Q: What is the target, and how does the starting nanobody sit on it?

The target, a Eubacterium GNAT family acetyltransferase or one domain of it: MITKMGVPFNGLAGAGFSGSYKGMRFFMKTYDKENISVFVYPEPYNFENTKDENKEKVEFPYTHEGVDQCIDWLNQKYIDDKDKWDEAFNSRMNAE

The starting nanobody: EVQLVESGGGVVQPGRSLRLSCAASGFTFSDSTMHWVRQAPGKGLEWIGYIATDEFALYNPSLKSLVTISRDDSTNTLYLQMNSLRAEDTAIYYCAKGKTPYGDYYSLSGLEYWGKGTLVTVSS

In silico complex, binder last:
């Protein structure tokens, strides 16, 4: 499961955090130090090379509690759309 | 004795894909966080990312390269899939074992064992 161990709070204001869990990619960053933008999208491409129509976005407050909300949302998105992520996971090594 | 052996490097044309493998032995692979790091000619080390024991992965957010890290615990193998390769991806690619089962994505000092590396040359 996704944990906040790899997401130091201050780094969200810098380059952000990019990761994946079993076919679900995510990117998290604050652009304004008020909200954290959290995106999910399928493997195999990174944030910049994934079409915006394939990304789902949410925002939570830029607080330590808001980071907990981001992590909870990411884990729930994994559960809710598991078939989509499983398909992406199984094909990730076949990307052109 | 801990061993990490990278393979799959070679000369490849821009725009192509390449998959690197890292064969691990001498430790319990399934309990270890595994990393990829690369070094372009004349440059410093660049951390690519890690993968935890449950397929949780983190990637260097400044990395422009199109990479996916995966693992197969049944064969003790770490993978790096590289897509849409560019000349800037030319480097020696190393796999590395972290000191702890949890990742330390911001520091190369947490890497205790390194492979010899495999050279990837992206050239037309």
């Amino acid at each position: 499961m996704i944990t906040k161990m790899g997401v130091p709070f201050n780094g969200l204001a810098g380059a952000g955090f990019s990761g994946s869990y079993k076919g679900m990619r995510f990117f998290m960053k604050t652009y304004d130090k008020e909200n954290i933008s959290v995106f999910v999208y399928p493997e195999p491409y990174n944030f910049e090379n994934t079409k915006d129509e394939n990304k789902e976005k949410v925002e939570f407050p830029y607080t330590h509690e808001g980071v907990d909300q981001c992590i909870d949302w990411l884990n729930q998105k994994y559960i809710d759309d598991k078939d989509k992520w499983d398909e992406a996971f199984n094909s990730r090594m076949n990307a052109e | 004795e801990v061993q990490l052996v990278e393979s799959g490097g070679g000369v490849v044309q821009p725009g192509r894909s390449l998959r690197l493998s890292c064969a691990a032995s001498g430790f319990t692979f399934s309990d270890s966080t595994m990393h990829w790091v690369r070094q372009a000619p004349g440059k410093g080390l660049e951390w690519i990312g890690y993968i935890a024991t449950d397929e949780f992965a983190l990637y260097n957010p400044s990395l422009k390269s199109l990479v996916t890290i995966s693992r197969d615990d049944s064969t003790n193998t770490l993978y790096l899939q590289m897509n849409s390769l560019r000349a800037e991806d030319t480097a020696i690619y190393y796999c590395a074992k972290g000191k702890t089962p949890y990742g330390d994505y911001y520091s190369l000092s947490g890497l205790e064992y390194w492979g010899k590396g495999t050279l990837v040359t992206v050239s037309s």

A: All structures and outcomes here are computed, and none is measured in an assay. Numbering runs sequentially along each chain, and residues are the binder's unless marked as the target's.

CDR2 lies along a target strand, with Ala57 and Tyr59 making backbone hydrogen bonds to target Ser20 and Ser18. In CDR3, Tyr102 meets target Met5, and Tyr105 meets target Gly6, Pro8 and Phe17. The framework reaches target Arg25, Tyr45 and the C-terminal tail.

Q: What does Leu58Phe do in CDR2?

A: It is expected to reduce affinity, so leucine stays. The ring trades target Gly6 for target Phe17, and framework Gln81 loses target Met93. The bulkier side chain may fit this pose less well.

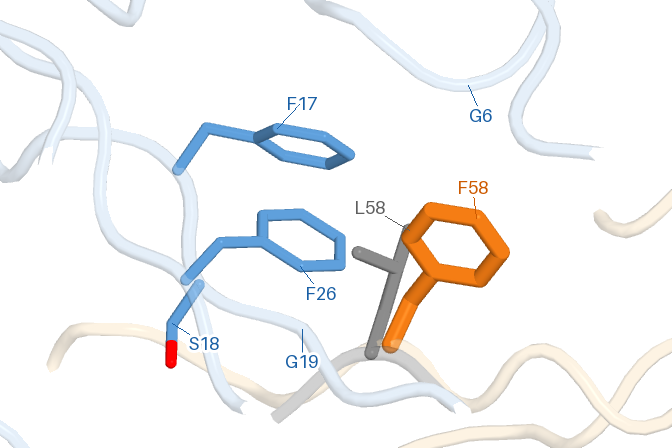
Leu58Phe near target Gly6 and Phe17, with the old side chain gray, the new orange and the target blue. Dashes in these pictures mark polar contacts in a single prediction; the description keeps to bonds found in a majority of the models.

Q: And Phe56Met in CDR2 with Asp104Ser in CDR3?

A: This pair is more likely to bind, by the model, and becomes the best design so far. Flexible methionine keeps target Ile2 but gives up target Phe26, while framework Ser70 gains target Phe89. Position 104 has no steady contact either way, and neither swap can be credited alone.

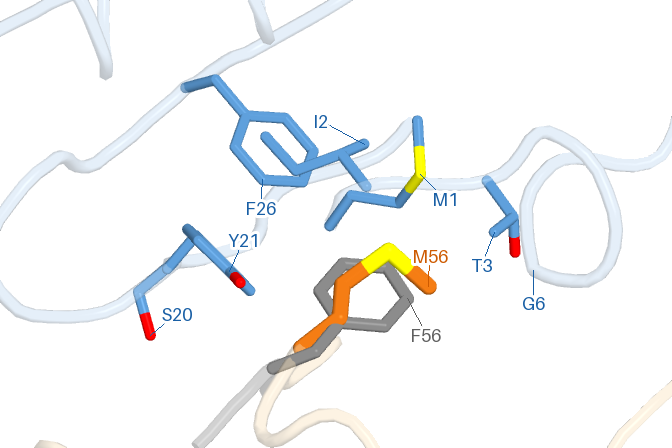
Phe56Met near target Ile2 and Phe26.

Q: What about Ala57Gln with CDR3's Tyr106Asp?

A: A large reduction in affinity is expected. Gln57 keeps the backbone bond and leans on target Ser20, which Tyr59 loses, suggesting crowding. Asp106 loses tyrosine's faint contact with target Pro8.

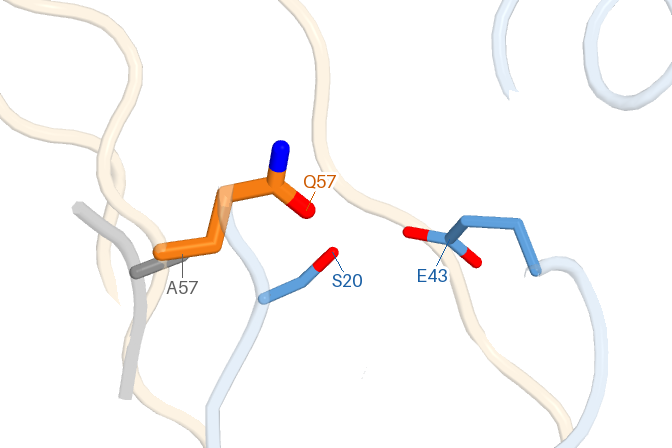
Ala57Gln near target Ser20 and Glu43.

Q: How does the round with Met56Phe and Tyr59Gln go?

A: The model finds binding far less likely. Phe56 adds target Tyr21 and Phe26. Gln59 keeps the backbone bond and hydrogen-bonds to target Arg25, but loses the ring's packing across target Ser18 to Ser20, a plausible cost.

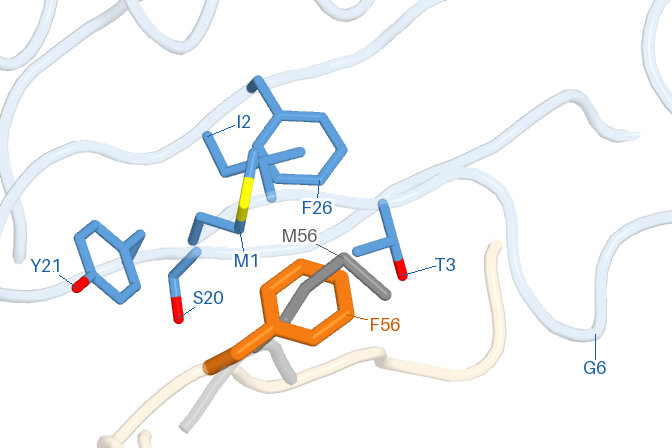
Met56Phe near target Ile2, Tyr21 and Phe26.

Q: And Glu55Ala alone, in CDR2?

A: Predicted affinity is about unchanged, and Glu55 stays. Alanine still rests against target Lys22, so the negative charge seems dispensable here.

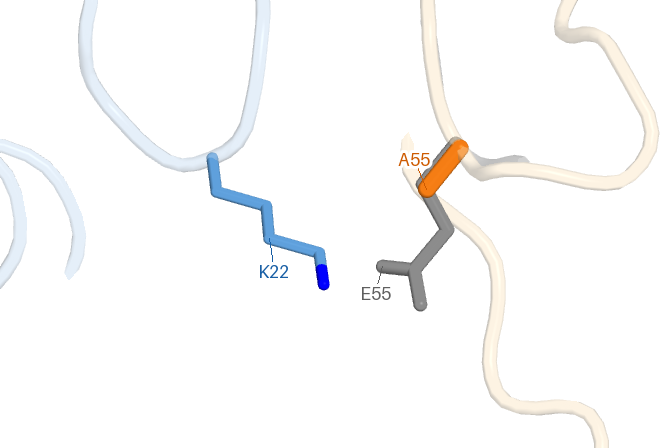
Glu55Ala beside target Lys22.

Q: What of Asp54Val with Ala57Gln, both in CDR2?

A: They are expected to reduce affinity sharply. Val54 loses aspartate's glancing contacts near the target's N-terminus. Gln57 keeps its backbone bond, yet Tyr59 again loses target Ser20, which casts suspicion on glutamine.

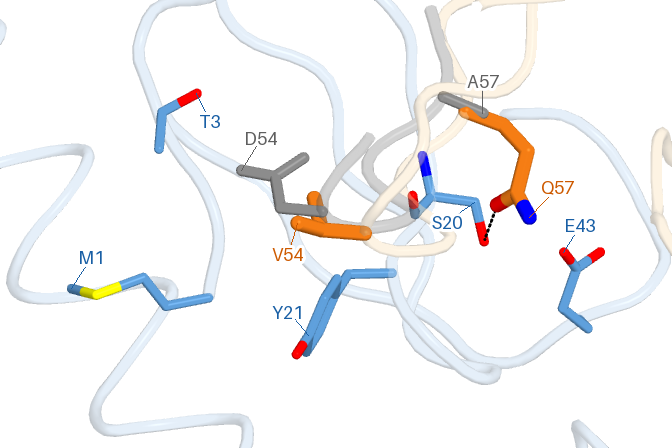
Asp54Val and Ala57Gln near target Met1, Ser20 and Tyr21.

Q: How do Glu55Gly and Met56Phe fare?

A: Binding is less likely, by the model. Gly55 only grazes target Lys22, and Ser70 loses target Phe89, although Phe56 adds target Tyr21 and Phe26. Glycine may loosen the loop, but its effect is not isolated.

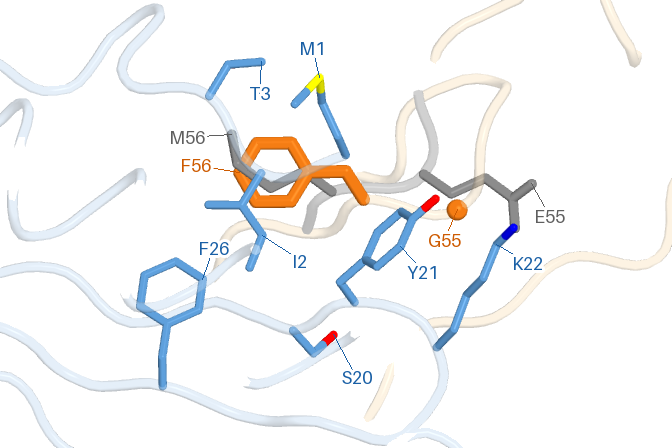
Glu55Gly and Met56Phe near target Tyr21, Lys22 and Phe26.

Q: And Tyr59Glu with Tyr102His?

A: Expected affinity falls steeply. Glu59 forms a salt bridge with target Arg25 but gives up tyrosine's packing on the strand, and His102 loses target Met5. A charge pair apparently cannot replace what the two tyrosines provide.

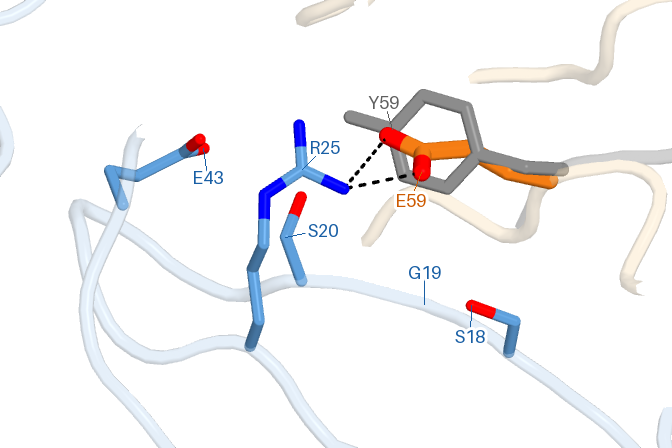
Tyr59Glu near target Ser18, Ser20 and Arg25.

Q: What comes of Tyr59Asn with Tyr106Leu?

A: The variant is far less likely to bind, by the model, and cannot be placed reliably. Tyr106 only brushes target Pro8, so removing the well-packed Tyr59 is the likelier cause.

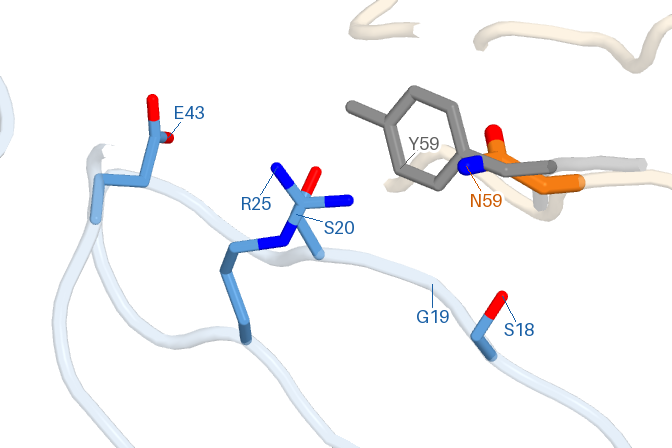
Tyr59Asn near target Gly19 and Arg25.

Q: What does Leu58Phe do with Met56 and Ser104 present?

A: It is expected to reduce affinity greatly. Leucine touches target Gly6 and Phe26, whereas the ring keeps only the latter. Tyr102 also loses target Met5, and a new salt bridge from Glu55 to target Lys22 does not appear to compensate.

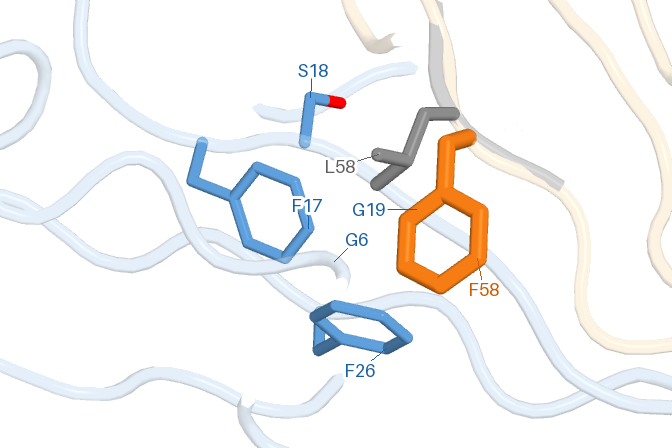
Leu58Phe near target Gly6 and Phe26.

Q: And Tyr50His with Ala57Trp, in CDR2?

A: By the model, binding is far less likely, with no dependable pose. Tyr50 scarcely reaches target Gly6, while Ala57 sits against the strand, where tryptophan may be too large.

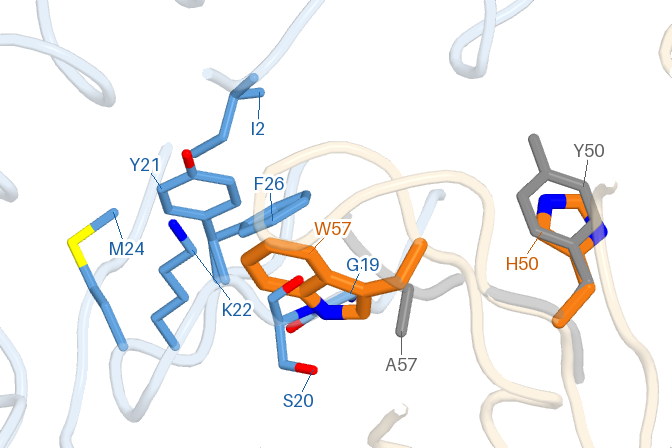
Tyr50His and Ala57Trp overlaid on the earlier pose, near target Ser20 and Tyr21.

Q: What about Ala52Leu, also in CDR2?

A: This swap is expected to enhance affinity and joins the best design so far. Neither side chain steadily touches the target, and Tyr59 loses its packing against target Ser18, so the contacts do not explain the gain.

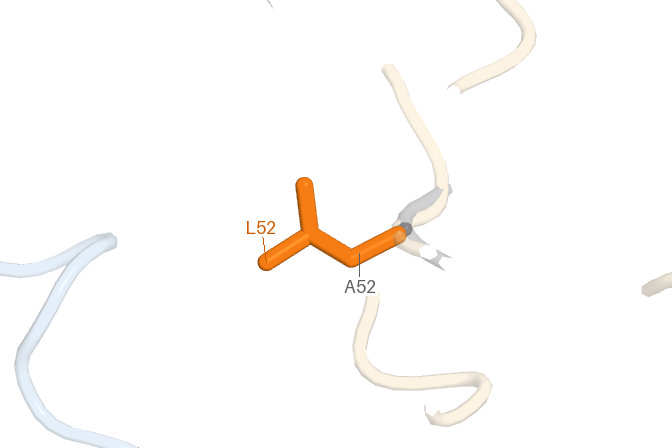
Ala52Leu, with no target residue close enough to draw.

Q: How does the round with Asp54Pro and Leu58Phe turn out?

A: The pair is far more likely to bind, by the model, and gives the new best design so far. The pose shifts. Phe58 lies against target Phe17 instead of target Gly6 and Phe26, and position 54 moves from skimming the target's N-terminus to skimming its Phe89 and Arg92. Framework Ser17 and Arg19 gain hydrogen bonds to the backbone of target Glu96 and Met93, while Tyr59 loses target Ser20.

Proline restricts the backbone and may favor a pose that accommodates the ring. Since Leu58Phe alone fares worse in earlier backgrounds, any benefit from it probably depends on Pro54, Leu52 or both.

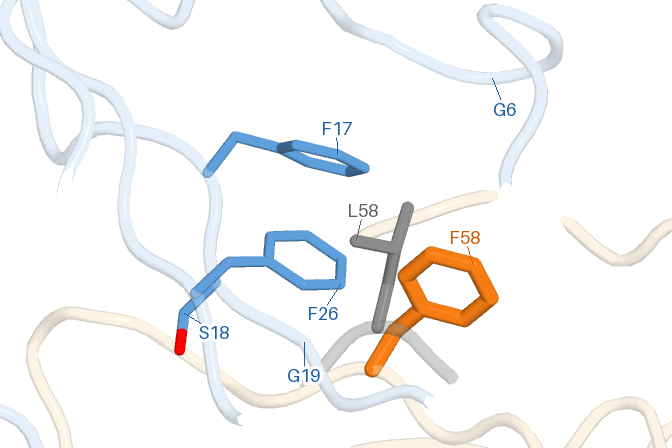
Leu58Phe near target Gly6, Phe17 and Phe26.

Q: From there, what do Met56Phe and Tyr59Ser do?

A: They are expected to reduce affinity greatly, and no trustworthy pose emerges. Met56's fit against target Ile2 and Tyr21 may be disturbed, and serine is probably too small to cover target Gly19 and Arg25 as tyrosine does.

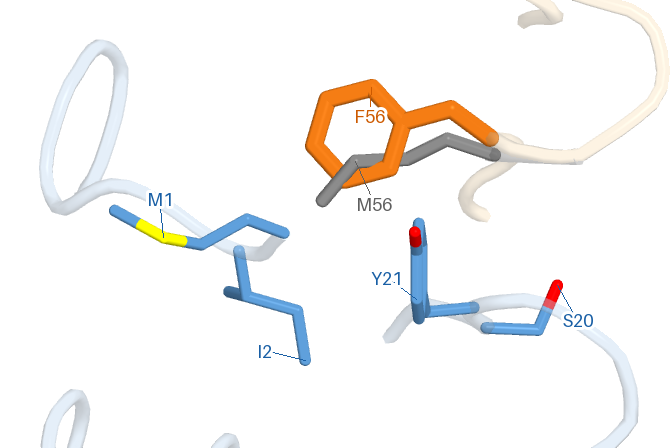
Met56Phe overlaid on the earlier pose, near target Ile2 and Tyr21.

Q: And Phe58Arg with Tyr105Phe?

A: The model rates binding far less likely and leaves the placement uncertain. Arginine puts a charge where a ring meets target Phe17, and Phe105 lacks the hydroxyl that probably bonds to target Ser18's backbone. Either could matter.

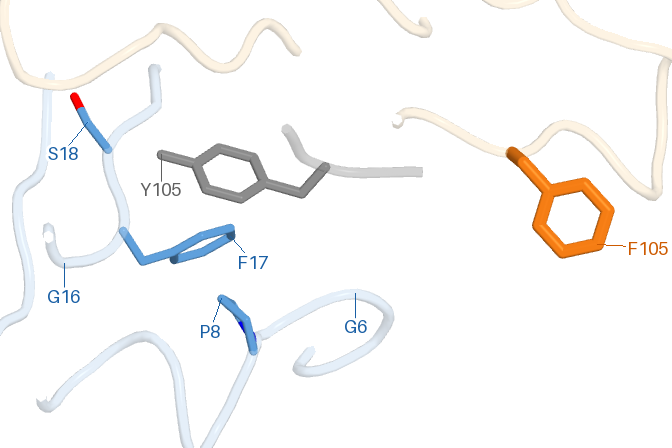
Tyr105Phe overlaid on the earlier pose, near target Pro8, Phe17 and Ser18.

Q: What about Pro54Met with Tyr102Gly?

A: Predicted affinity drops sharply. Met54 reaches target Thr3, but Gly102 nearly loses target Met5. The bonds from Ser17 and Arg19 to the tail disappear and Tyr59 regains target Ser20, consistent with proline supporting the shifted pose.

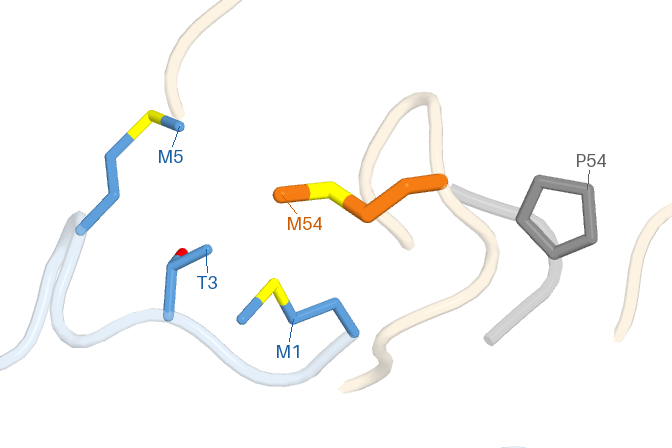
Pro54Met near target Met1, Thr3 and Met5, with the old binder overlaid on the new pose.

Q: How do Tyr59Gly and Tyr105Val fare?

A: Binding becomes far less likely, by the model, with no reliable arrangement to inspect. Both rings flanking the target strand around its Phe17 and Gly19 are gone, probably removing much of the packing.

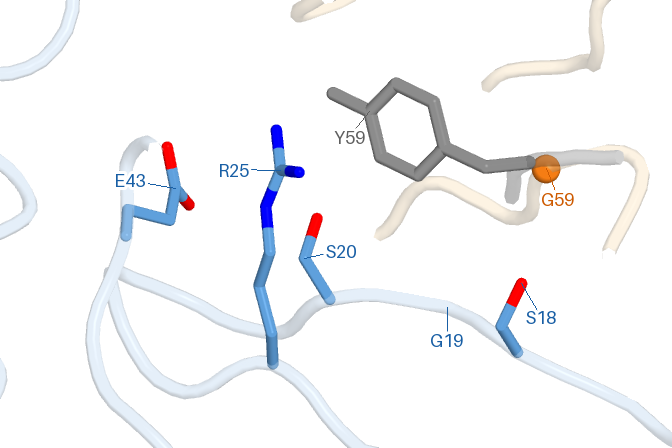
Tyr59Gly near target Ser18, Gly19 and Arg25.

Q: And Glu55Arg with Tyr59Met?

A: A large loss of affinity is expected, and the pose is unresolved. Arginine may repel target Lys22, which glutamate lies against, and methionine lacks tyrosine's flat face for target Gly19 and Arg25.

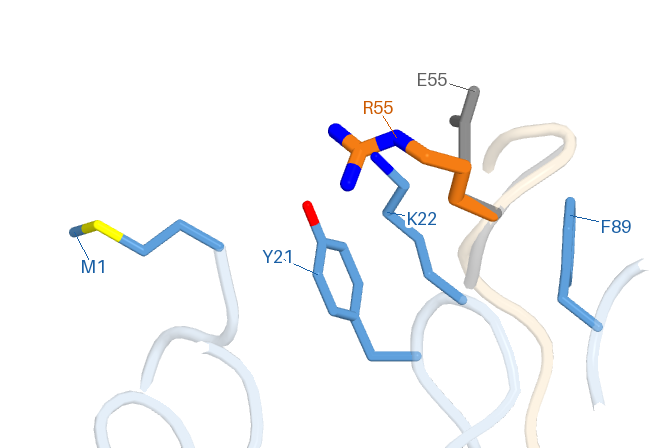
Glu55Arg overlaid on the earlier pose, near target Tyr21 and Lys22.

Q: What of Glu55Gly with Tyr105Ser?

A: These swaps are expected to reduce affinity greatly. Gly55 loses the packing against target Tyr21 and Lys22 and the backbone bond to the latter. Ser105 keeps none of tyrosine's contacts with target Pro8, Phe17 and Ser18. Both losses plausibly contribute.

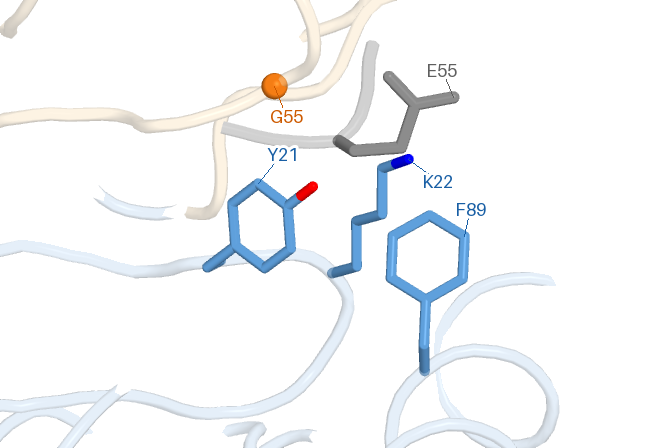
Glu55Gly near target Tyr21 and Lys22.

Q: Which design is best overall?

A: The one carrying Ala52Leu, Asp54Pro, Phe56Met, Leu58Phe and Asp104Ser. By the model, it is far more likely to bind than the start, and its interface is confidently predicted.

Its sequence: EVQLVESGGGVVQPGRSLRLSCAASGFTFSDSTMHWVRQAPGKGLEWIGYILTPEMAFYNPSLKSLVTISRDDSTNTLYLQMNSLRAEDTAIYYCAKGKTPYGSYYSLSGLEYWGKGTLVTVSS

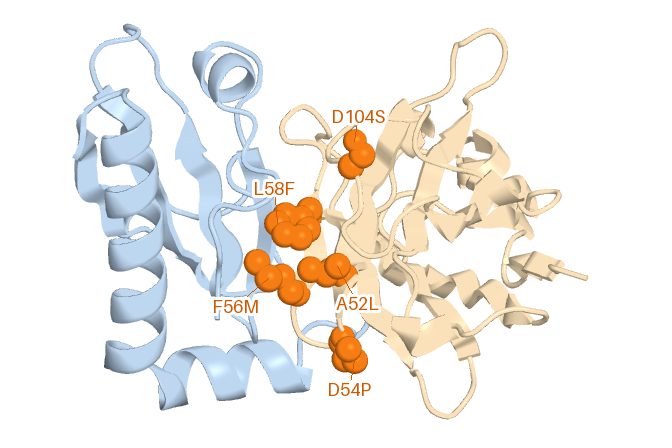
The final complex, with the target pale blue, the binder pale orange and changed side chains as orange spheres.

Q: What does this target want from a binder?

A: The predictions favor a CDR2 whose backbone at 55, 57 and 59 pairs with target Lys22, Ser20 and Ser18. They favor small alanine at 57, tyrosine at 59 over target Gly19 and Arg25, and tyrosines at 102 and 105 against target Met5, Pro8 and Phe17, though all these preferences come from paired swaps.

Leucine is favored at 52 without direct contact, Met56 supplies flexible hydrophobic packing, and Phe58 is favored only alongside Leu52 and Pro54. The framework also carries the interface, with positions 63 to 68 meeting target Arg25 and the loop around target Asn46, and Ser17, Arg19 and Asn83 holding the tail.

The predictions argue against bulk at 57, glycine or arginine at 55, and replacing those interface tyrosines, even for a new hydrogen bond or salt bridge.